Side-chain replacements in a minibinder for a Gigaspora BTB domain-containing protein

The starting design was a 79-residue minibinder with three helices, modelled against a BTB domain-containing protein from Gigaspora. Nothing was measured experimentally: every structure and every effect on binding is a computational prediction.

Starting design: SEEEIEFMTEEEFLEAVEELIRVDEEMERSGDEEENRARRRRFLELWPKMMYYVENYLEDEGEFQELLDEAERRYREKQ

Target: MAKFFEKLSKDCLELLDDKEDFNLIINVGDSPNNKIFQAHTNILRYRSLYFRNELANINKDKNNIKTINLKHISIQHFEIIIRYIYGGVVLLEEEQDESLIFELILVASEFHLDELTNTLKHN

The predicted pose of the binder on its target:
Amino acid sequence: MAKFFEKLSKDCLELLDDKEDFNLIINVGDSPNNKIFQAHTNILRYRSLYFRNELANINKDKNNIKTINLKHISIQHFEIIIRYIYGGVVLLEEEQDESLIFELILVASEFHLDELTNTLKHN
Amino acid sequence: SEEEIEFMTEEEFLEAVEELIRVDEEMERSGDEEENRARRRRFLELWPKMMYYVENYLEDEGEFQELLDEAERRYREKQ
Repeated sequence: MAKFFEKLSKDCLELLDDKEDFNLIINVGDSPNNKIFQAHTNILRYRSLYFRNELANINKDKNNIKTINLKHISIQHFEIIIRYIYGGVVLLEEEQDESLIFELILVASEFHLDELTNTLKHN
Repeated sequence: SEEEIEFMTEEEFLEAVEELIRVDEEMERSGDEEENRARRRRFLELWPKMMYYVENYLEDEGEFQELLDEAERRYREKQ
């Protein structure tokens, strides 16, 4: 039964590439080295109190899309964060630098991802 | 103000697992793009609520596995 849940996690992660029914744009990093993530408000608001609060204060545009700008967040960190949000797992390479882990703890804490923060601290 | 979220009860969690088993099997059987798009939208509705339930209301893997096994039993009995 754990294999089925793992499959669902992978299916959700594939939605980041599929982008079907996206209704949220997250612009990460400083221009011109920024990246646009097309995402789903329902996933973000259930998984992160930070995004839940941000989305409650943002109006949709005329295409029913909300936009969040995260200029202070690196693309590398956000790629890891959004995978955790969508799939419920964090996959780090075995040779991860301690400074990357420390930086991820700060970002995860900012996004109110308490389970992830605790996992990273006890790594 | 913050957007209100809908919490699942244990019974609703079991029902959601049953429905996602059905959706998964139907998507494997059908290549109809319109039907599969509707199934993906149903998945997007249920999956975040299920993950919230697991993260906030389940204490250990034994409890989690018992609920998943029960949902599968319920689903298979209806087949």

The binder's first helix lay against the target's F4, K7 and L8. Its second helix ran across the target from E20 and D21 to Y46 and R47, its third covered the target's M1 and F5, and its N-terminal loop made backbone hydrogen bonds to the target's R45 and Y46. Each mutant was built on the best design so far and compared with it, and its replacements, all in the binder, were kept only if it ranked higher.

1. I21→M/Q65→V. In the first helix, I21 had rested on the target's M1 and F4, while Q65 in the third made no lasting contact. The mutant ranked higher, and both replacements were carried forward. M21 kept only the contact with the target's F4, and V65 stayed off the interface. Flexible methionine may suit that aromatic ring, but the contacts did not explain the gain.

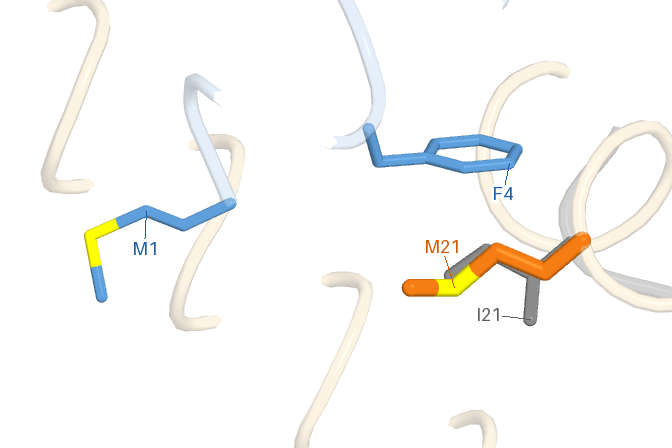
I21→M beside the target's M1 and F4, with the old side chain gray, the new one orange and target residues blue. The close-ups each come from a single predicted structure, whose polar contacts are dashed; the text follows the consensus of the predictions, so the two can differ.

2. V17→I/M50→E/L68→F. V17 had grazed the target's F4, M50 had lain against its F5, and L68 against its M1 and F5. The combination was computed to be strongly unfavorable. I17 and F68 kept the same partners, but E50 lost touch with the target, and the binder's loop lost backbone hydrogen bonds. Putting a charge beside a hydrophobic ring was a plausible cause, though it was not tested alone.

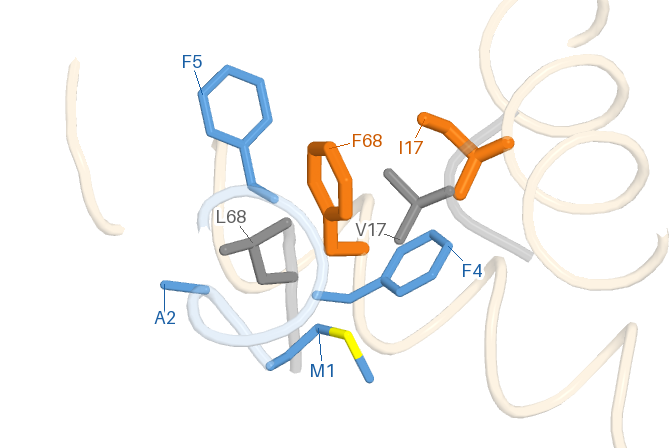
L68→F and V17→I with the target's M1, A2, F4 and F5.

3. S1→W/W47→M. The terminal S1 had brushed the target's R45. W47, in the second helix, had covered the target's F5, L8, S9 and C12 and hydrogen-bonded to its Y86 backbone. This mutant ranked far lower. W1 only skimmed the target's N53, and M47 reached just its F5 and L8. Methionine lacks both the broad ring and the NH donor of tryptophan, which probably accounted for the loss.

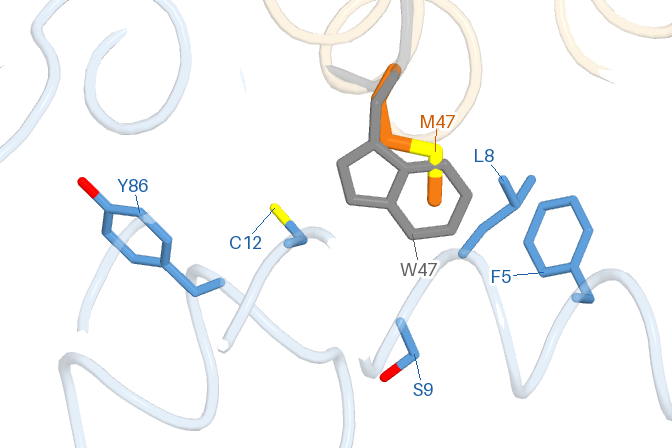
W47→M with the target's F5, L8, S9, C12 and Y86.

4. E6→V/V54→A/E55→A. The backbone of E6 had bonded to the target's Y46, and V54 had touched its F5. E55 had formed a salt bridge with the target's R47 while lying against its like-charged E115. The ranking was essentially unchanged. V6 and A54 preserved their contacts, while A55 made none, and the binder's W47 lost its hydrogen bond. Giving up an attraction and a repulsion together may have evened out.

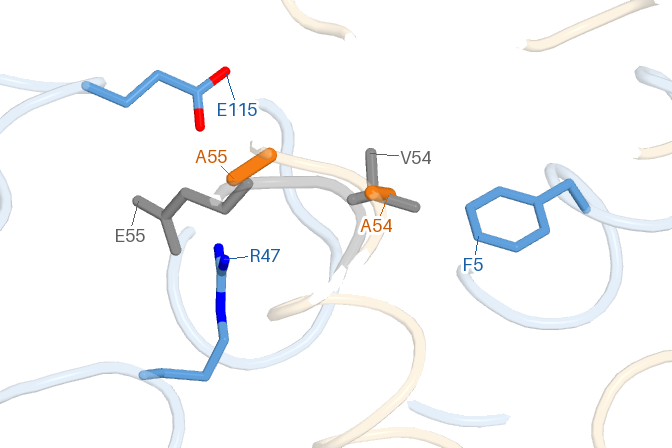
E55→A and V54→A with the target's F5, R47 and E115.

5. L44→N/E72→K. In the second helix, L44 had nestled among the target's L15, H40 and I43, with a backbone hydrogen bond to its N42. E72 had just reached the target's M1. The pair was computed to be highly unfavorable, and no reliable binding arrangement emerged. New contacts could not be read, but a polar amide seemed poorly suited to leucine's largely hydrophobic site.

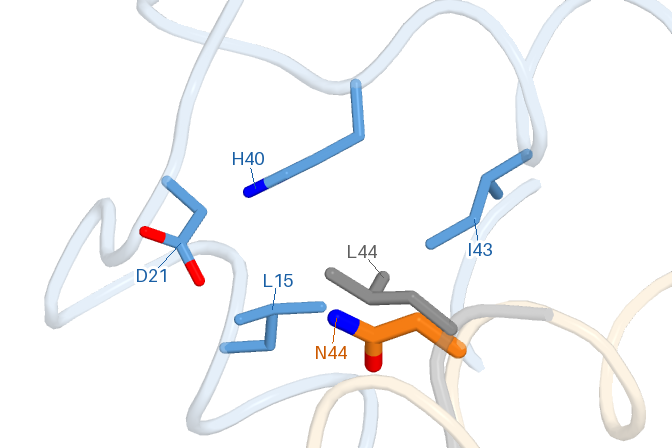
L44→N with the target's L15, D21, H40 and I43.

6. M21→I/D69→L. M21 had lain on the target's F4, and D69, in the third helix, had grazed its M1. The mutant ranked lower. I21 still met the target's F4, and L69 settled against its M1, so added hydrophobic contact did not ensure a better prediction. The contacts offered no clear explanation.

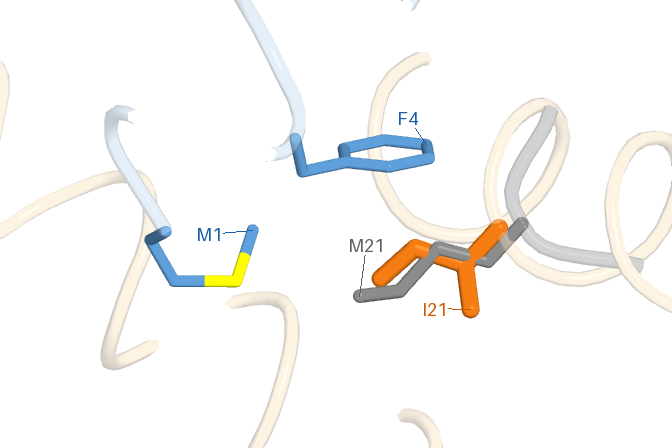
M21→I with the target's M1 and F4.

7. E3→D/M21→I/E55→K. The loop residue E3 had touched the target's A56, M21 its F4, and E55 its R47 and E115. This set was computed to be about neutral. D3 added a salt bridge to the target's K66, I21 touched its M1 and F4, and K55 only brushed its E115. Isoleucine at 21 was therefore not always costly, although the new salt bridge could have masked a penalty.

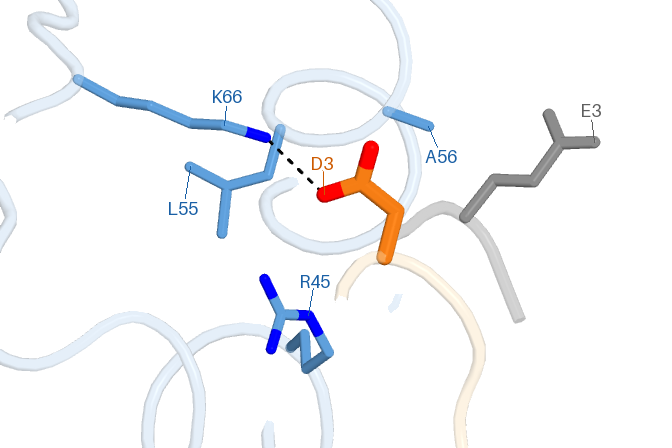
E3→D with the target's R45, L55, A56 and K66, the old binder laid onto the new pose.

8. L44→F/F64→Y. L44 had sat among the target's L15, H40 and I43, and F64, in the third helix, against its F5. The mutant fell far down the ranking. Both new rings kept those neighbors, but the backbone bond from position 44 to the target's N42 disappeared, as did the contact between the binder's F43 and the target's L15. Phenylalanine may have been too bulky at 44, though the added hydroxyl at 64 could also have mattered.

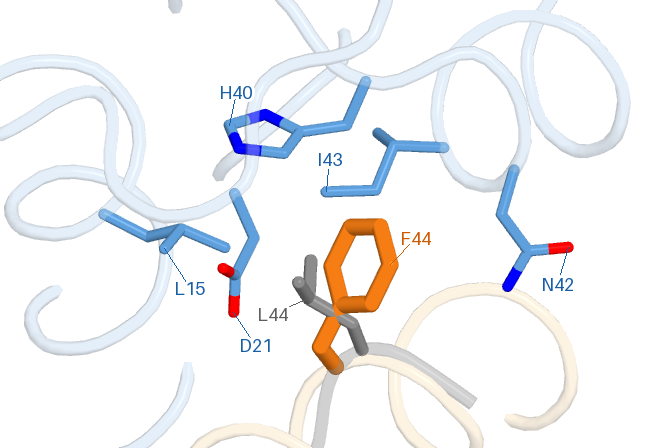
L44→F with the target's L15, D21, H40, N42 and I43.

9. E3→D/D24→S/E55→R. E3 had touched the target's A56, and E55 its R47 and E115. D24, in the first helix, had contacted the target's F4 and formed a salt bridge with its K7, close to its acidic D11. The ranking hardly moved. S24 hydrogen-bonded to the target's K7 and D11, and the binder's E28 took over the salt bridge. D3 paired with the target's K66, while R55 made only glancing contacts. The apparent relief of repulsion at 24 brought no net gain in this combination.

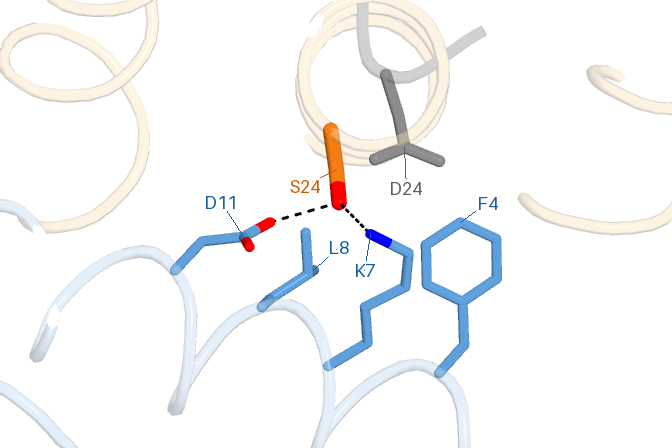
D24→S with the target's F4, K7, L8 and D11.

10. E45→V/K49→F. In the second helix, E45 had skimmed the target's N42, and K49 had lain along its Y46. The result was computed to be strongly unfavorable. V45 remained marginal, F49 made no lasting contact, and the binder's loop lost its hold on the target's Y46 and a backbone bond to its R45. Lysine's flexible chain may have fitted beside the tyrosine where a rigid ring could not.

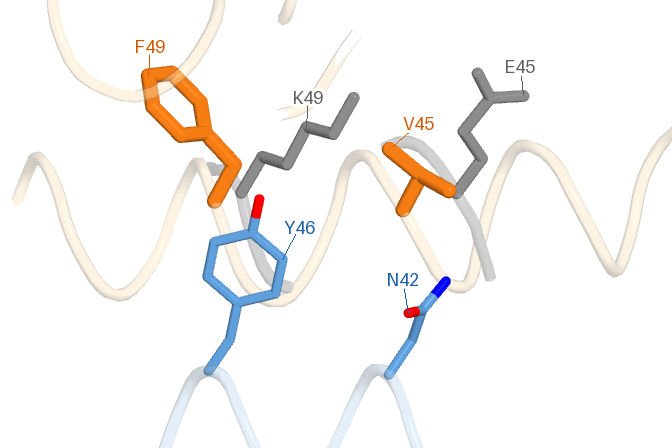
K49→F and E45→V with the target's N42 and Y46.

11. E45→M/D69→L. Both old residues had been peripheral, E45 near the target's N42 and D69 near its M1. This mutant ranked lower. M45 still only grazed the target, and L69 made no lasting contact, which left the drop unexplained. D69→L had also appeared in the lower-ranked mutant 6, suggesting, without proof, that leucine was unhelpful there.

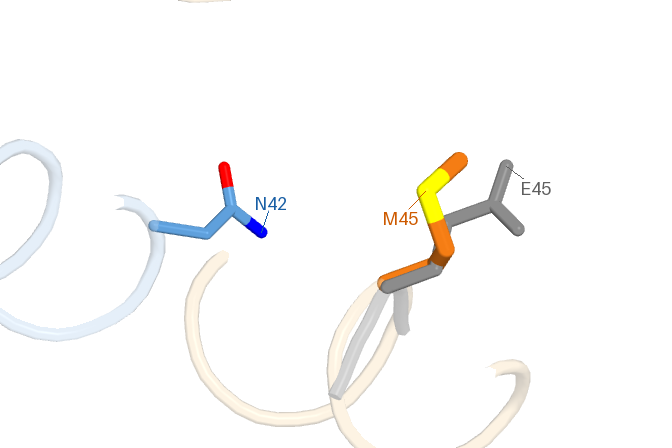
E45→M with the target's N42.

12. F43→N/E45→A. F43, in the second helix, had spread over the target's L8, D11, C12 and L15, whereas E45 had only brushed its N42. The mutant was computed to be much less favorable. A45 stayed marginal, N43 scarcely reached the target's L8, and the binder's L44 and P48 also lost contacts. A small polar side chain probably left the mostly hydrophobic patch uncovered.

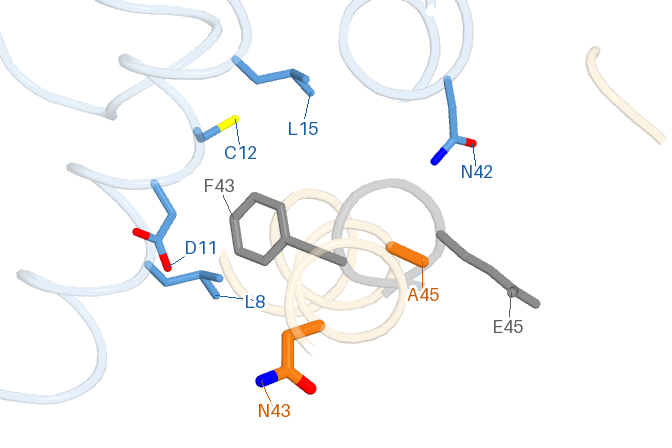
F43→N and E45→A with the target's L8, D11, C12, L15 and N42.

13. E55→R/D69→E/E72→Q. E55 had sat between the target's R47 and E115, and D69 and E72 had both grazed its M1. The mutant ranked about level with the best design so far. R55 lay against the target's R47 despite their like charges, and E69 and Q72 made no lasting contact. The original salt bridge at 55 again appeared dispensable.

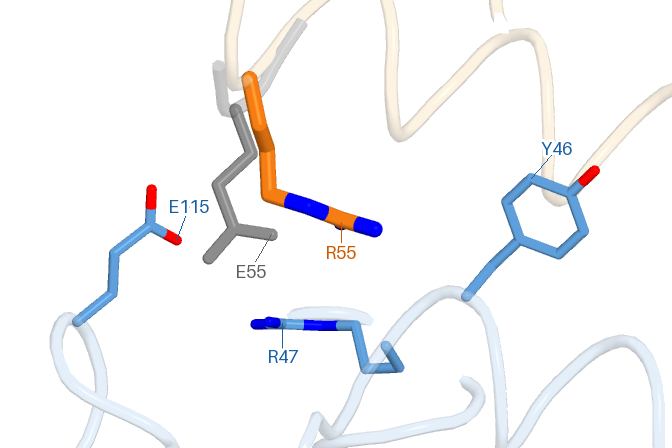
E55→R with the target's Y46, R47 and E115.

14. L20→Y/L44→D/D69→E. L20, in the first helix, had pressed on the target's F4 and L8, L44 on its L15, H40 and I43, and D69 had skimmed its M1. The mutant ranked far lower and could not be placed on the target with confidence. D69→E had been tolerated in mutant 13. Burying a charge at 44 was a likely cause, but the larger ring at 20 could not be excluded.

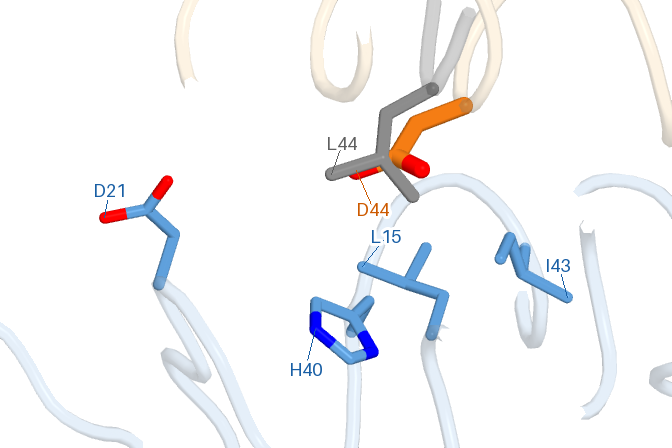
L44→D with the target's L15, D21, H40 and I43.

15. R41→Q/E45→R/E55→K. R41 had lightly touched the target's D21 and E45 its N42, while E55 had paired with its R47. The computed effect was close to neutral. Q41 and R45 kept their faint contacts, and K55 just reached the target's E115. These positions seemed to accept other long polar side chains, even with the charge reversed.

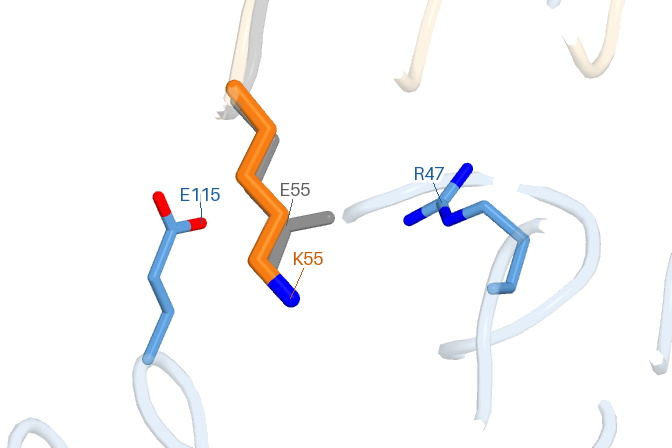
E55→K with the target's R47 and E115.

16. E6→V/D24→S/Y52→F. E6 had bonded through its backbone to the target's Y46, on which Y52 of the second helix also rested. D24 had paired with the target's K7, near its D11. The mutant was computed to be favorable and became the best design so far, with all three replacements kept. V6 and F52 preserved their contacts, and S24 hydrogen-bonded to the target's K7 and D11. The binder's E25, E28 and W47 gained contacts with the target's F4, K7 and G87, respectively. E6→V and D24→S had each appeared in neutral mutants, so the gain may have come from Y52→F or from the combination.

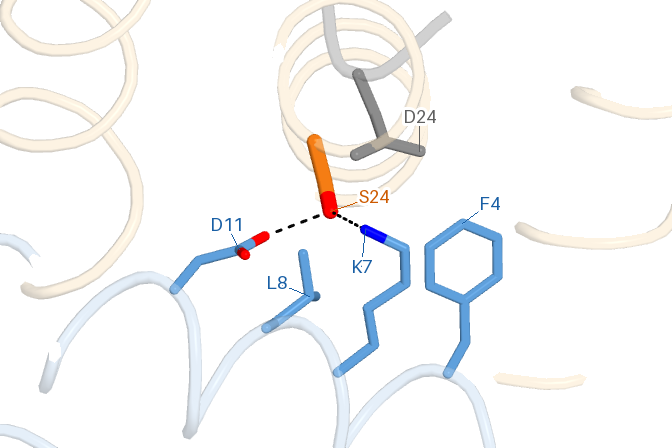
D24→S with the target's F4, K7, L8 and D11.

17. M27→R/E55→A/E63→A. M27, in the first helix, had grazed the target's D11, E55 had paired with its R47, and E63 had made no lasting contact. The mutant ranked lower. R27 formed a salt bridge with the target's E14, and neither alanine engaged the target. Since E55→A had been tolerated in mutant 4, the other replacements were likelier causes, though the contacts did not show why.

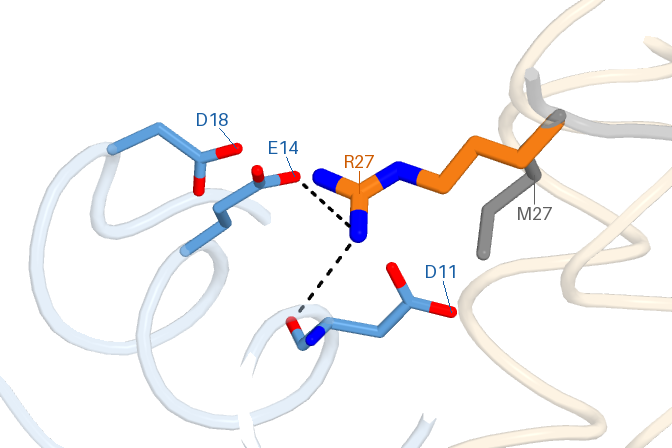
M27→R with the target's D11, E14 and D18.

18. M27→N/N36→R/E61→R. M27 had brushed the target's D11 and E61 its M1, while N36 had been off the interface. This set was computed to be very unfavorable. N27 and R36 made no lasting contact, and R61 skimmed the target's A2. The binder's S24, E25 and W47 lost their contacts with the target's D11, F4 and G87. With mutant 17, this suggested that M27 helped hold the binder in shape.

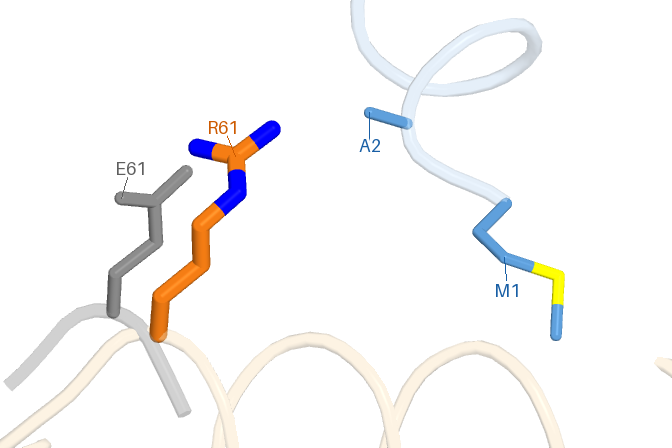
E61→R with the target's M1 and A2.

19. E45→N/P48→W/F64→W. E45 had grazed the target's N42, P48 in the second helix had fitted against its N42, I43 and Y46, and F64 had touched its F5. The mutant ranked far lower, with no dependable model of the complex. Tryptophan may have overfilled the space occupied by compact proline, although crowding at 64 was also possible.

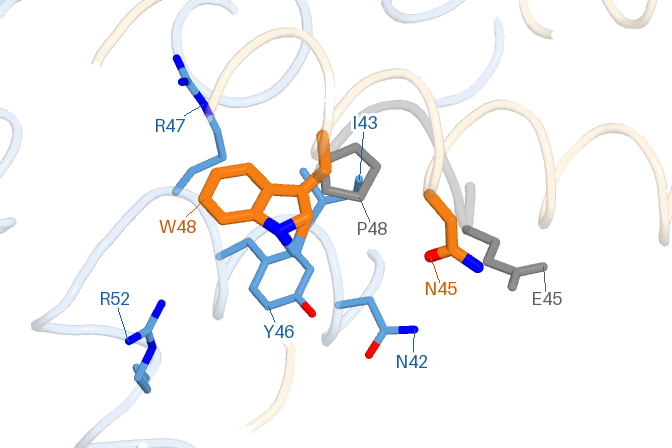
P48→W and E45→N with the target's N42, I43, Y46, R47 and R52.

The best design overall was mutant 16, which carried E6→V/I21→M/D24→S/Y52→F/Q65→V. It ranked higher than the starting design, and its interface was predicted with confidence.

Final design: SEEEIVFMTEEEFLEAVEELMRVSEEMERSGDEEENRARRRRFLELWPKMMFYVENYLEDEGEFVELLDEAERRYREKQ

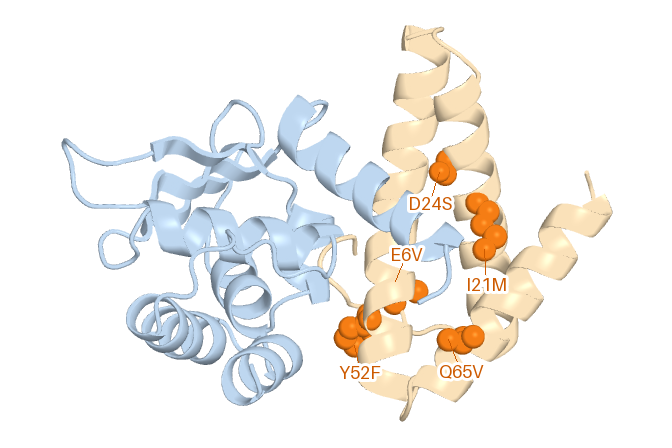
The final complex, with the target pale blue, the binder pale orange and side chains that differ from the start as orange spheres.

The predictions favored a hydrophobic core on the binder's second helix: phenylalanine at 43 over the target's L8, C12 and L15; leucine at 44 between its L15, H40 and I43; tryptophan at 47 over its F5, L8, S9 and C12, bonded to its Y86 backbone; and compact proline at 48. Around that core, they favored the binder's M50 and F64 against the target's F5, M21 against its F4, and K49 and F52 against its Y46, with the loop's backbone bonds intact. A small hydrogen-bonding residue at binder position 24 appeared to suit the target's oppositely charged K7 and D11, while position 55 tolerated either charge or none.

Because replacements always came in groups, these preferences remained inferences. The predictions argued against making the binder's core polar, shrinking its rings at 43 and 47, adding bulk at 44 or 48, replacing its M27 with a polar residue or putting leucine at 69. An extra salt bridge at the edge did not by itself signal stronger predicted binding.